The starting design is a 114-residue nanobody modelled against a VRR-NUC domain from Gammaproteobacteria.

Target sequence: MTTVRESAIEKHLRVEVRKAGGVAYKFISPGVRGVPDRVVLLPGGRIVFVECKAPGEKPRPDQLRCHAKLHALGFDVVVLDSKNLEGIL

Starting nanobody: QVQLVETGGGLVQPGGSLRLSCTASGFTFSTGYMTWYRQAPGKQRELVAVIDPSGGDTNYTDSVRGRFTISRDNTKNMVYLQMNSLKPEDTAVYYCNVWFRSSWGQGTQVTVSS

This is the structural model for those sequences.
Amino acid sequence: MTTVRESAIEKHLRVEVRKAGGVAYKFISPGVRGVPDRVVLLPGGRIVFVECKAPGEKPRPDQLRCHAKLHALGFDVVVLDSKNLEGIL
Amino acid sequence: QVQLVETGGGLVQPGGSLRLSCTASGFTFSTGYMTWYRQAPGKQRELVAVIDPSGGDTNYTDSVRGRFTISRDNTKNMVYLQMNSLKPEDTAVYYCNVWFRSSWGQGTQVTVSS
């Protein structure tokens, strides 16, 4: 039995983003609930907000609203619950 | 390329209903968070409804809760917005999008007028 933890998914994200020439910084916004876990910065000025979850876990309602607001502003948002980086890389 | 095409808009009287459709292609539809947004003239684009990849979780802006229903059909790559009890303030261009795309299509106009 193999259980993929959120931390393993986040590490995979950080490693693969680095290989692609980018960086995945932890994103913290005190006083604002539901911000994505990471802001991914890629060559060419590309920005992707990434919420890491263990497989099968889903964003909370406050996260859904925050993510949709970021998307409405024109930023890409990915809920990442596996090592598949579609939408990011 | 990701393609999302909105249809089903029109002119309707207050209290009426419309069903919007969104046809998706060019990505793995079943993994995408899908959202309906709307933009009235002179206003910022606002969230209307969101649906998770499985279709099991939805969320709505307060002004449409109980009147609008978002749904999806992953076998047809379609997202829908059922709009009931329409009000003049629902008048807007409605857009469908997937969270990993930051560009927008033409949308579909919904006009609620007596």
């Amino acid at each position: 039995m193999t259980t993929v933890r959120e931390s393993a998914i986040e590490k995979h994200l950080r490693v693969e983003v680095r290989k692609a020439g980018g960086v995945a910084y932890k994103f913290i916004s005190p006083g604002v609930r539901g911000v994505p876990d990471r802001v991914v910065l890629l060559p060419g000025g590309r920005i992707v907000f990434v919420e890491c979850k263990a497989p099968g876990e889903k964003p909370r309602p406050d996260q859904l609203r925050c993510h949709a607001k970021l998307h409405a502003l024109g930023f890409d948002v990915v809920v990442l619950d596996s090592k598949n980086l579609e939408g990011i890389l | 390329q990701v393609q999302l095409v909105e249809t089903g808009g029109g002119l309707v009287q207050p209290g009426g209903s419309l069903r919007l459709s969104c046809t998706a292609s060019g990505f793995t539809f079943s993994t995408g968070y899908m959202t309906w947004y709307r933009q009235a003239p002179g206003k910022q684009r606002e969230l209307v409804a969101v649906i998770d990849p499985s279709g099991g979780d939805t969320n709505y802006t307060d002004s449409v809760r109980g009147r609008f229903t978002i749904s999806r059909d992953n076998t047809k790559n379609m997202v829908y917005l059922q709009m009931n009890s329409l009000k003049p303030e629902d008048t807007a261009v409605y857009y469908c999008n997937v969270w990993f795309r930051s560009s927008w299509g033409q949308g579909t106009q919904v006009t609620v007028s007596s």

The nanobody's CDR3 pairs backbone to backbone with the target strand at Val77 and rests against the helix carrying His71. Framework residues meet the same helix, CDR1 covers a nonpolar patch, and CDR2 aspartates reach target Lys58. Every structure and binding outcome here is computed, not measured.

Each chain is numbered sequentially, without an antibody numbering scheme. All mutations are in the nanobody and are made on the best design so far, called the parent sequence.

## Trial 1: position 54

Binder Ser54 hydrogen-bonds to target Lys58. What does p.Ser54Asp do?

Result: Predicted affinity is about the same, and the parent sequence stays. Asp54 forms a salt bridge with target Lys58 while binder Asp57 loses its own, so one interaction probably just replaces another.

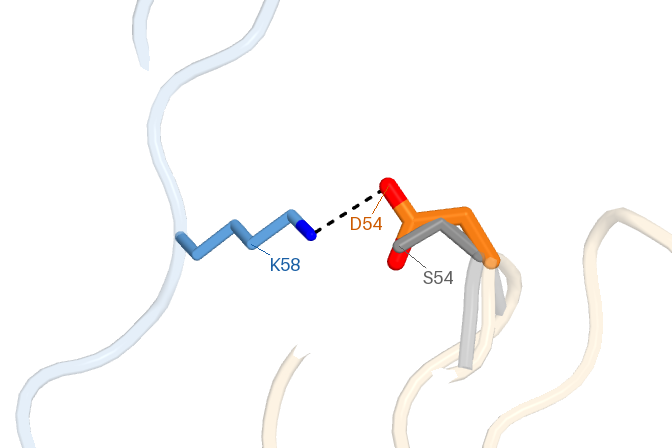
The p.Ser54Asp site beside target Lys58, with the old side chain gray, the new one orange and the target blue. The close-ups each come from a single predicted structure, whose polar contacts are dashed; the text counts only contacts that most of the models share.

## Trial 2: positions 27, 33 and 102

Binder Phe27 grazes target Glu86, Tyr33 covers target Pro59, Leu64 and Val79, and Ser102 contacts target Gly74 and Asp76. How do p.Phe27Ile, p.Tyr33Lys and p.Ser102Arg fare together?

Result: The variant scores below the parent sequence and is dropped. It has no reliable modelled placement, and no single mutation can be blamed.

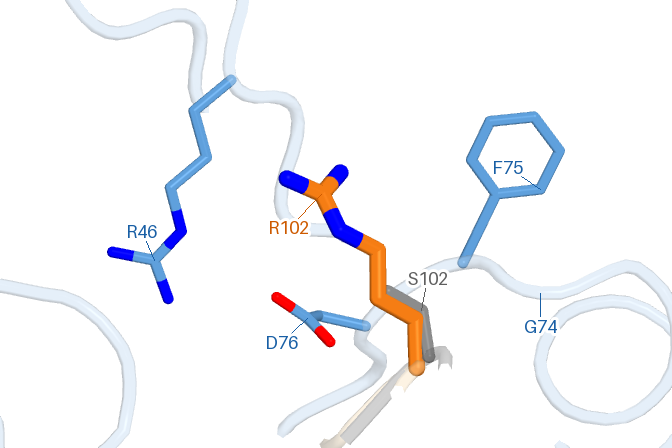
The p.Ser102Arg site with target Arg46, Gly74, Phe75 and Asp76.

## Trial 3: positions 29, 99 and 100

Binder Phe29 has no steady target contact, Trp99 lies against target Leu64, His67, Ala68, His71, Val77 and Val79, and Phe100 meets target Gly87. What follows from p.Phe29Ser, p.Trp99Met and p.Phe100Leu?

Result: The modelled interaction gets weaker, and the set is discarded. The binding geometry is uncertain, and the three effects cannot be separated.

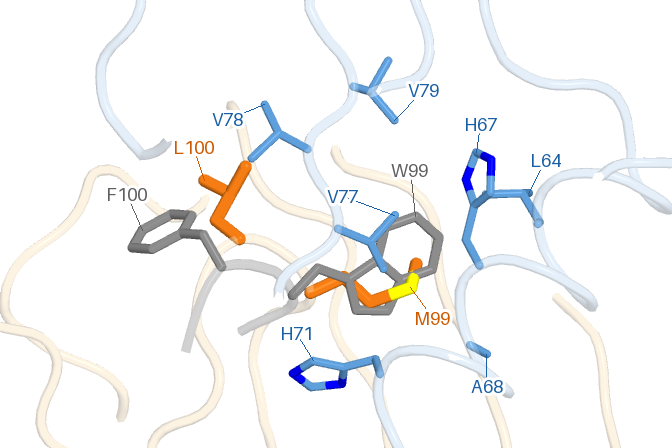
Mutations p.Trp99Met and p.Phe100Leu near target His71, Val77 and Val78.

## Trial 4: position 99

Binder Trp99 spans the target's helix and strand. What does p.Trp99Asn do alone?

Result: Predicted affinity falls, so tryptophan stays. No dependable pose emerges; a small polar amide probably suits this largely nonpolar site poorly.

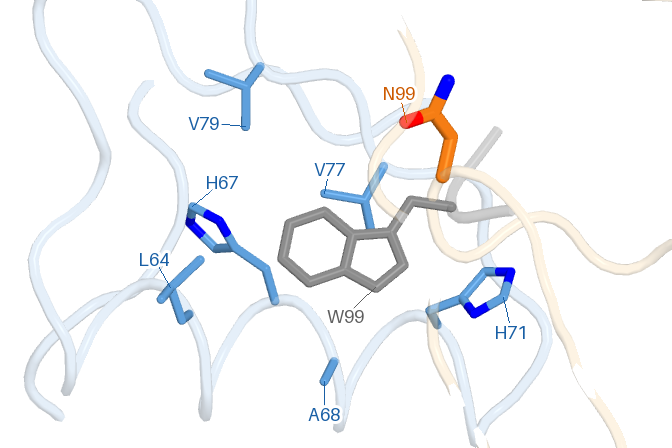
The p.Trp99Asn variant laid onto the parent sequence's pose, near target Leu64, His71 and Val77.

## Trial 5: position 59

Binder Asn59 only brushes target Pro61, Leu64 and Arg65. How does p.Asn59Ile fare?

Result: It is predicted to bind more tightly and becomes the parent sequence. Ile59 packs against all three residues, and the backbone of binder Tyr60 gains a hydrogen bond to target Arg65. A branched hydrocarbon likely fits the proline ring, leucine and arginine stem better than an amide does.

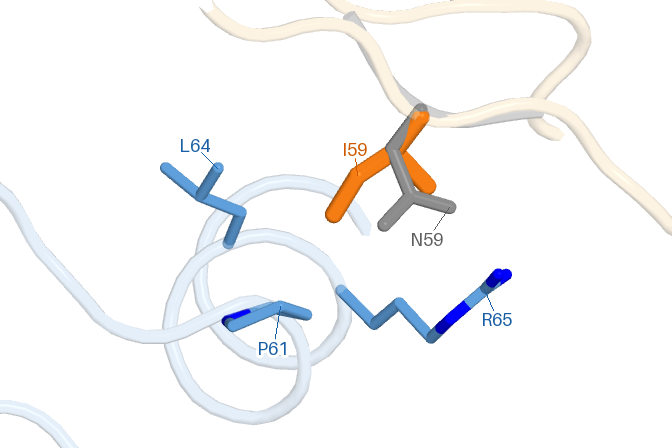
The p.Asn59Ile site with target Pro61, Leu64 and Arg65.

## Trial 6: position 33

Binder Tyr33 rests on target Pro59, Leu64 and Val79. What happens with p.Tyr33Arg?

Result: The variant comes out far behind in the prediction and is dropped. Its placement is unresolved, but putting a charge on this nonpolar patch is plausibly costly.

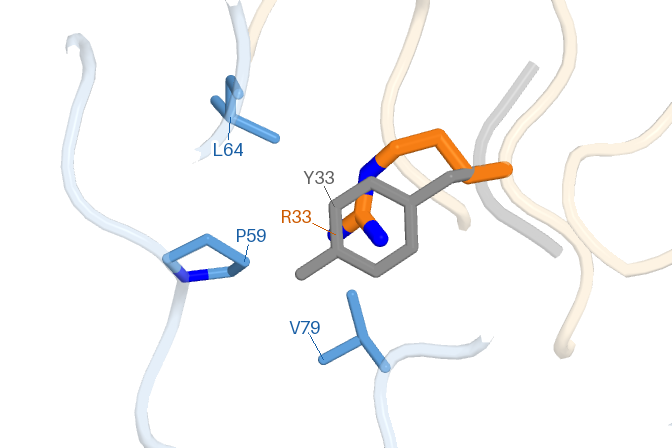
The p.Tyr33Arg site with target Pro59, Leu64 and Val79.

## Trial 7: positions 32, 59 and 99

Binder Gly32 lacks a steady target contact, while Ile59 and Trp99 both lie along the target helix. What do p.Gly32Phe, p.Ile59Asn and p.Trp99Tyr do together?

Result: Predicted affinity falls sharply, and none is kept. There is no trustworthy pose to inspect. Undoing the isoleucine probably contributes, though the other mutations may too.

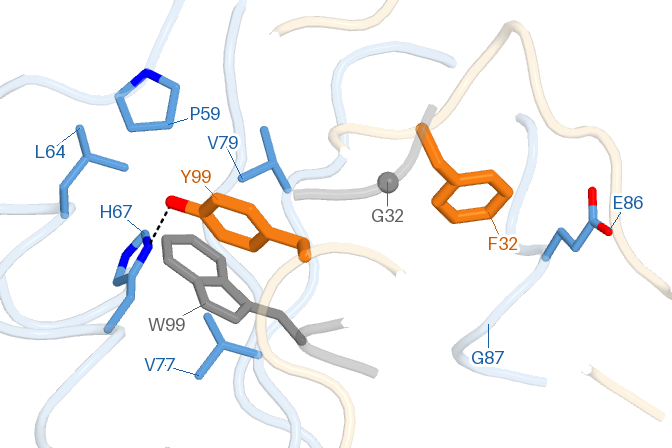
Mutations p.Trp99Tyr and p.Gly32Phe near target Leu64, Val77, Val79 and Glu86.

## Trial 8: position 98

Binder Val98 hydrogen-bonds to target His71 through its backbone. What does p.Val98Leu change?

Result: It scores below the parent sequence, so valine stays. The backbone bond survives, binder Asp57 gains packing against target Lys58, and binder Ser102 loses its packing against target Gly74. These shifts do not clearly explain the decline.

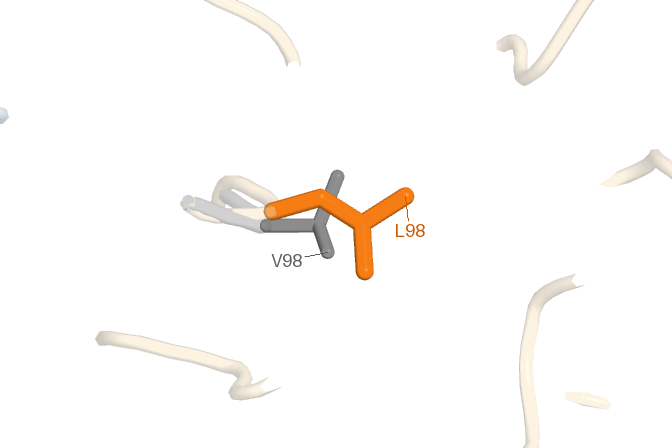
The p.Val98Leu site, with no target residue close enough to draw.

## Trial 9: position 33

Binder Tyr33 covers target Pro59, Leu64 and Val79. How does p.Tyr33Met fare?

Result: It is predicted to bind much more weakly and is set aside. The model settles on no reliable arrangement. Nonpolar character alone seems insufficient here, so tyrosine's flat, rigid ring may matter.

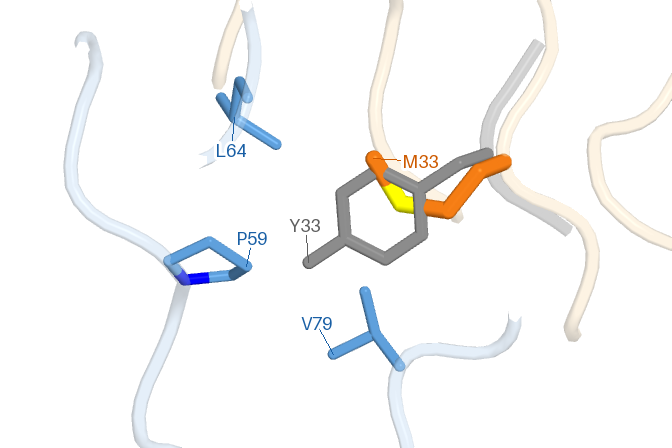
The p.Tyr33Met site with target Pro59, Leu64 and Val79.

## Trial 10: position 100

Binder Phe100 touches target Gly87 and, in this parent sequence, shares a backbone hydrogen bond with target Val77. What follows from p.Phe100Glu?

Result: The modelled interaction gets weaker, and phenylalanine stays. Glu100 lies against target Val78 and Gly87, but its backbone bond is gone, as is binder Tyr60's bond to target Arg65. A carboxylate may be unwelcome near target Asp76 and Glu86.

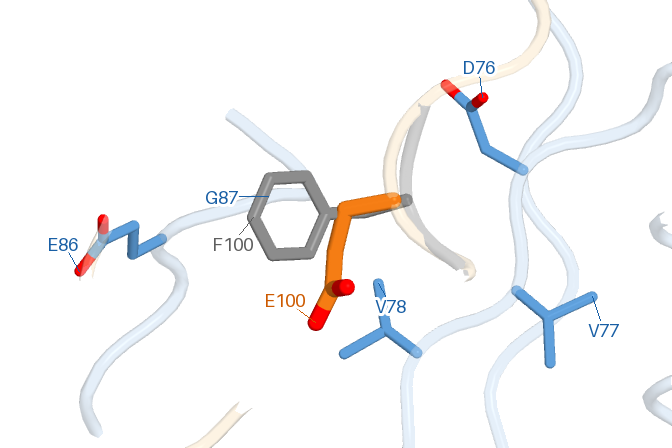
The p.Phe100Glu site with target Asp76, Val77, Val78, Glu86 and Gly87.

## Trial 11: position 99

Binder Trp99 contacts the target helix from Leu64 to His71 and the strand at Val77 and Val79. What does p.Trp99Leu do?

Result: Predicted affinity rises, and Leu99 joins the parent sequence. It keeps the backbone pairing with target Val77 but packs only against that valine and His71, and binder Tyr60 loses its bond to target Arg65. The contacts do not explain the gain; perhaps a compact nonpolar side chain fits with less strain.

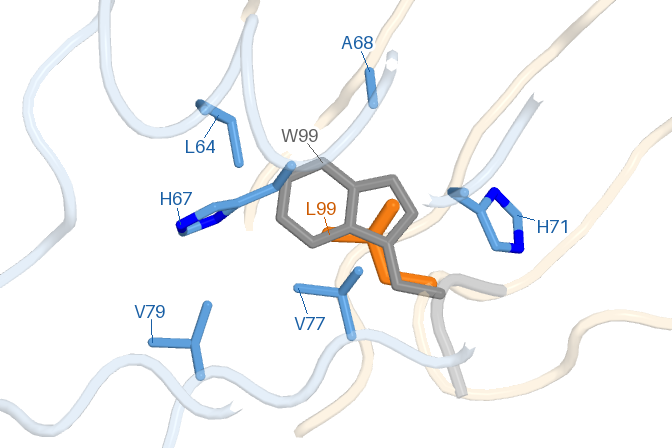
The p.Trp99Leu site near target Leu64, His67, His71 and Val77.

## Trial 12: positions 31, 59 and 99

Binder Thr31 skims target Glu86, Ile59 covers target Pro61, Leu64 and Arg65, and Leu99 meets target His71 and Val77. How do p.Thr31Ser, p.Ile59Asn and p.Leu99Asp fare?

Result: The variant scores far below the parent sequence and is discarded. Its pose is uncertain. Making two nonpolar contact residues polar is a likely cause, although no mutation is isolated here.

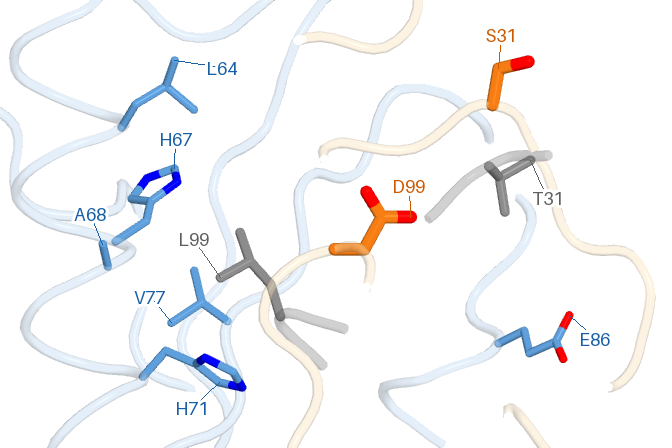
Mutations p.Leu99Asp and p.Thr31Ser near target His71, Val77 and Glu86.

## Trial 13: positions 56, 97 and 100

Binder Gly56 has no steady target contact, Asn97 leans on target His71, and Phe100 contacts target Val77 and Gly87. What do p.Gly56Asp, p.Asn97Gly and p.Phe100Leu do together?

Result: The variant comes out far ahead in the prediction and becomes the parent sequence. Asp56 forms a salt bridge with target Lys58, Gly97 hardly reaches target His71, and Leu100 keeps phenylalanine's contacts. Binder Leu99 now meets target His67, and binder Arg101 gains a salt bridge with target Asp76 while nearing the like-charged Arg46. Added charge pairing and a resettled CDR3 may both help, but the credit belongs to the set.

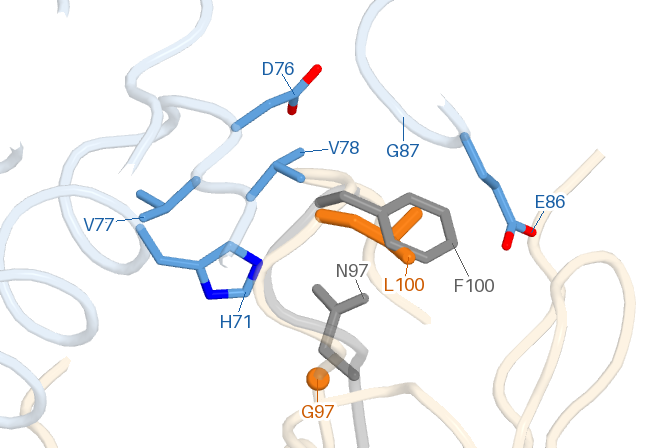
Mutations p.Phe100Leu and p.Asn97Gly near target His71, Asp76, Val77 and Gly87.

## Trial 14: position 59

Binder Ile59 sits against target Pro61, Leu64 and Arg65. What does p.Ile59Asn do alone?

Result: The modelled interaction gets much weaker, so isoleucine stays. Asn59 retains only target Arg65, and binder Leu100 loses target Gly87, although binder Val50 picks up target Leu64. This supports the inference that position 59 needs nonpolar packing.

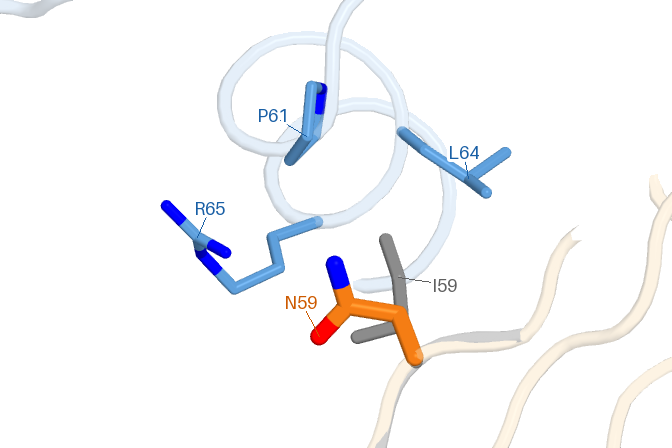
The p.Ile59Asn site with target Pro61, Leu64 and Arg65.

## Trial 15: position 33

Binder Tyr33 still covers target Pro59, Leu64 and Val79. How does p.Tyr33Arg fare in this parent sequence?

Result: It is predicted to bind more weakly and is not kept. Arg33 reaches the same residues, but binder Ser54 loses its hydrogen bond to target Lys58. A flexible, charged chain apparently substitutes poorly for the ring, even when it touches the same patch.

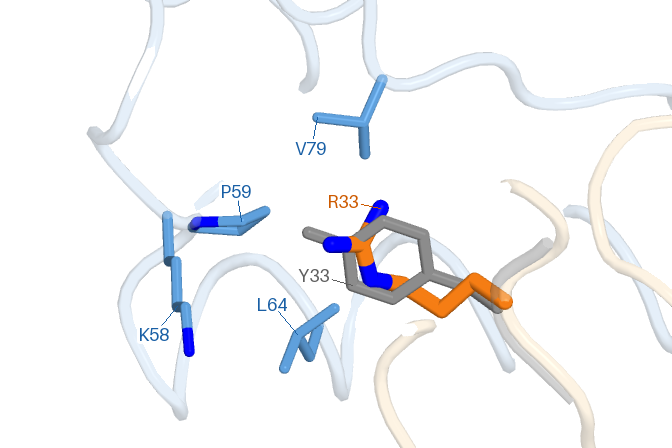
The p.Tyr33Arg site with target Lys58, Pro59, Leu64 and Val79.

## Trial 16: position 101

Binder Arg101 pairs with target Asp76, lies near target Arg46 and bonds through its backbone to target His71. What follows from p.Arg101Leu?

Result: Predicted affinity falls steeply, and arginine stays. The variant cannot be placed reliably. The salt bridge may be worth more than any relief from repulsion by target Arg46.

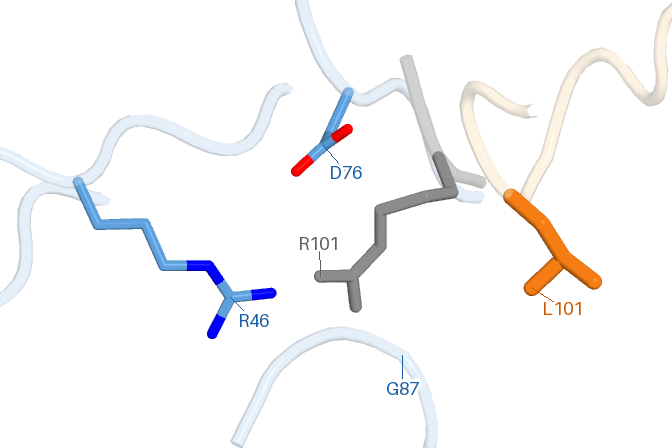
The p.Arg101Leu site with target Arg46, Asp76 and Gly87.

## What the predictions favor

The best design comes from trial 13. It carries p.Gly56Asp, p.Asn59Ile, p.Asn97Gly, p.Trp99Leu and p.Phe100Leu, has a confidently modelled interface, and is predicted to bind far more tightly than the start.

Final nanobody: QVQLVETGGGLVQPGGSLRLSCTASGFTFSTGYMTWYRQAPGKQRELVAVIDPSGDDTIYTDSVRGRFTISRDNTKNMVYLQMNSLKPEDTAVYYCGVLLRSSWGQGTQVTVSS

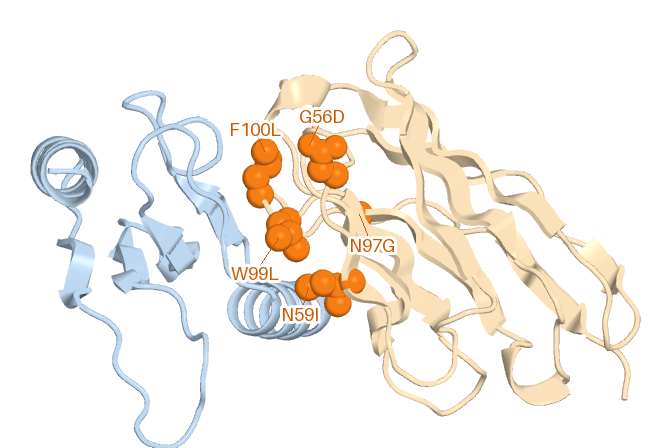
The whole final complex, with the target pale blue, the binder pale orange and side chains that differ from the start as orange spheres.

The predictions favor well-fitted nonpolar side chains on the binder: isoleucine at 59 against target Pro61, Leu64 and Arg65, tyrosine at 33 over target Pro59, Leu64 and Val79, and leucine at 99 between helix and strand. Binder residues 99 and 100 pair their backbones with target Val77, while framework Tyr37 and Trp104, never varied, rest on target His71.

Around this core, the favored design matches charges, with binder Asp52, Asp56 and Asp57 at target Lys58 and binder Arg101 at target Asp76. Binder Asp56, Gly97 and Leu100 are supported only as a group, and aspartate at 54 brings no predicted gain where tried. The predictions argue against asparagine at 59 or 99, arginine or methionine at 33, glutamate at 100, and leucine at 98 or 101.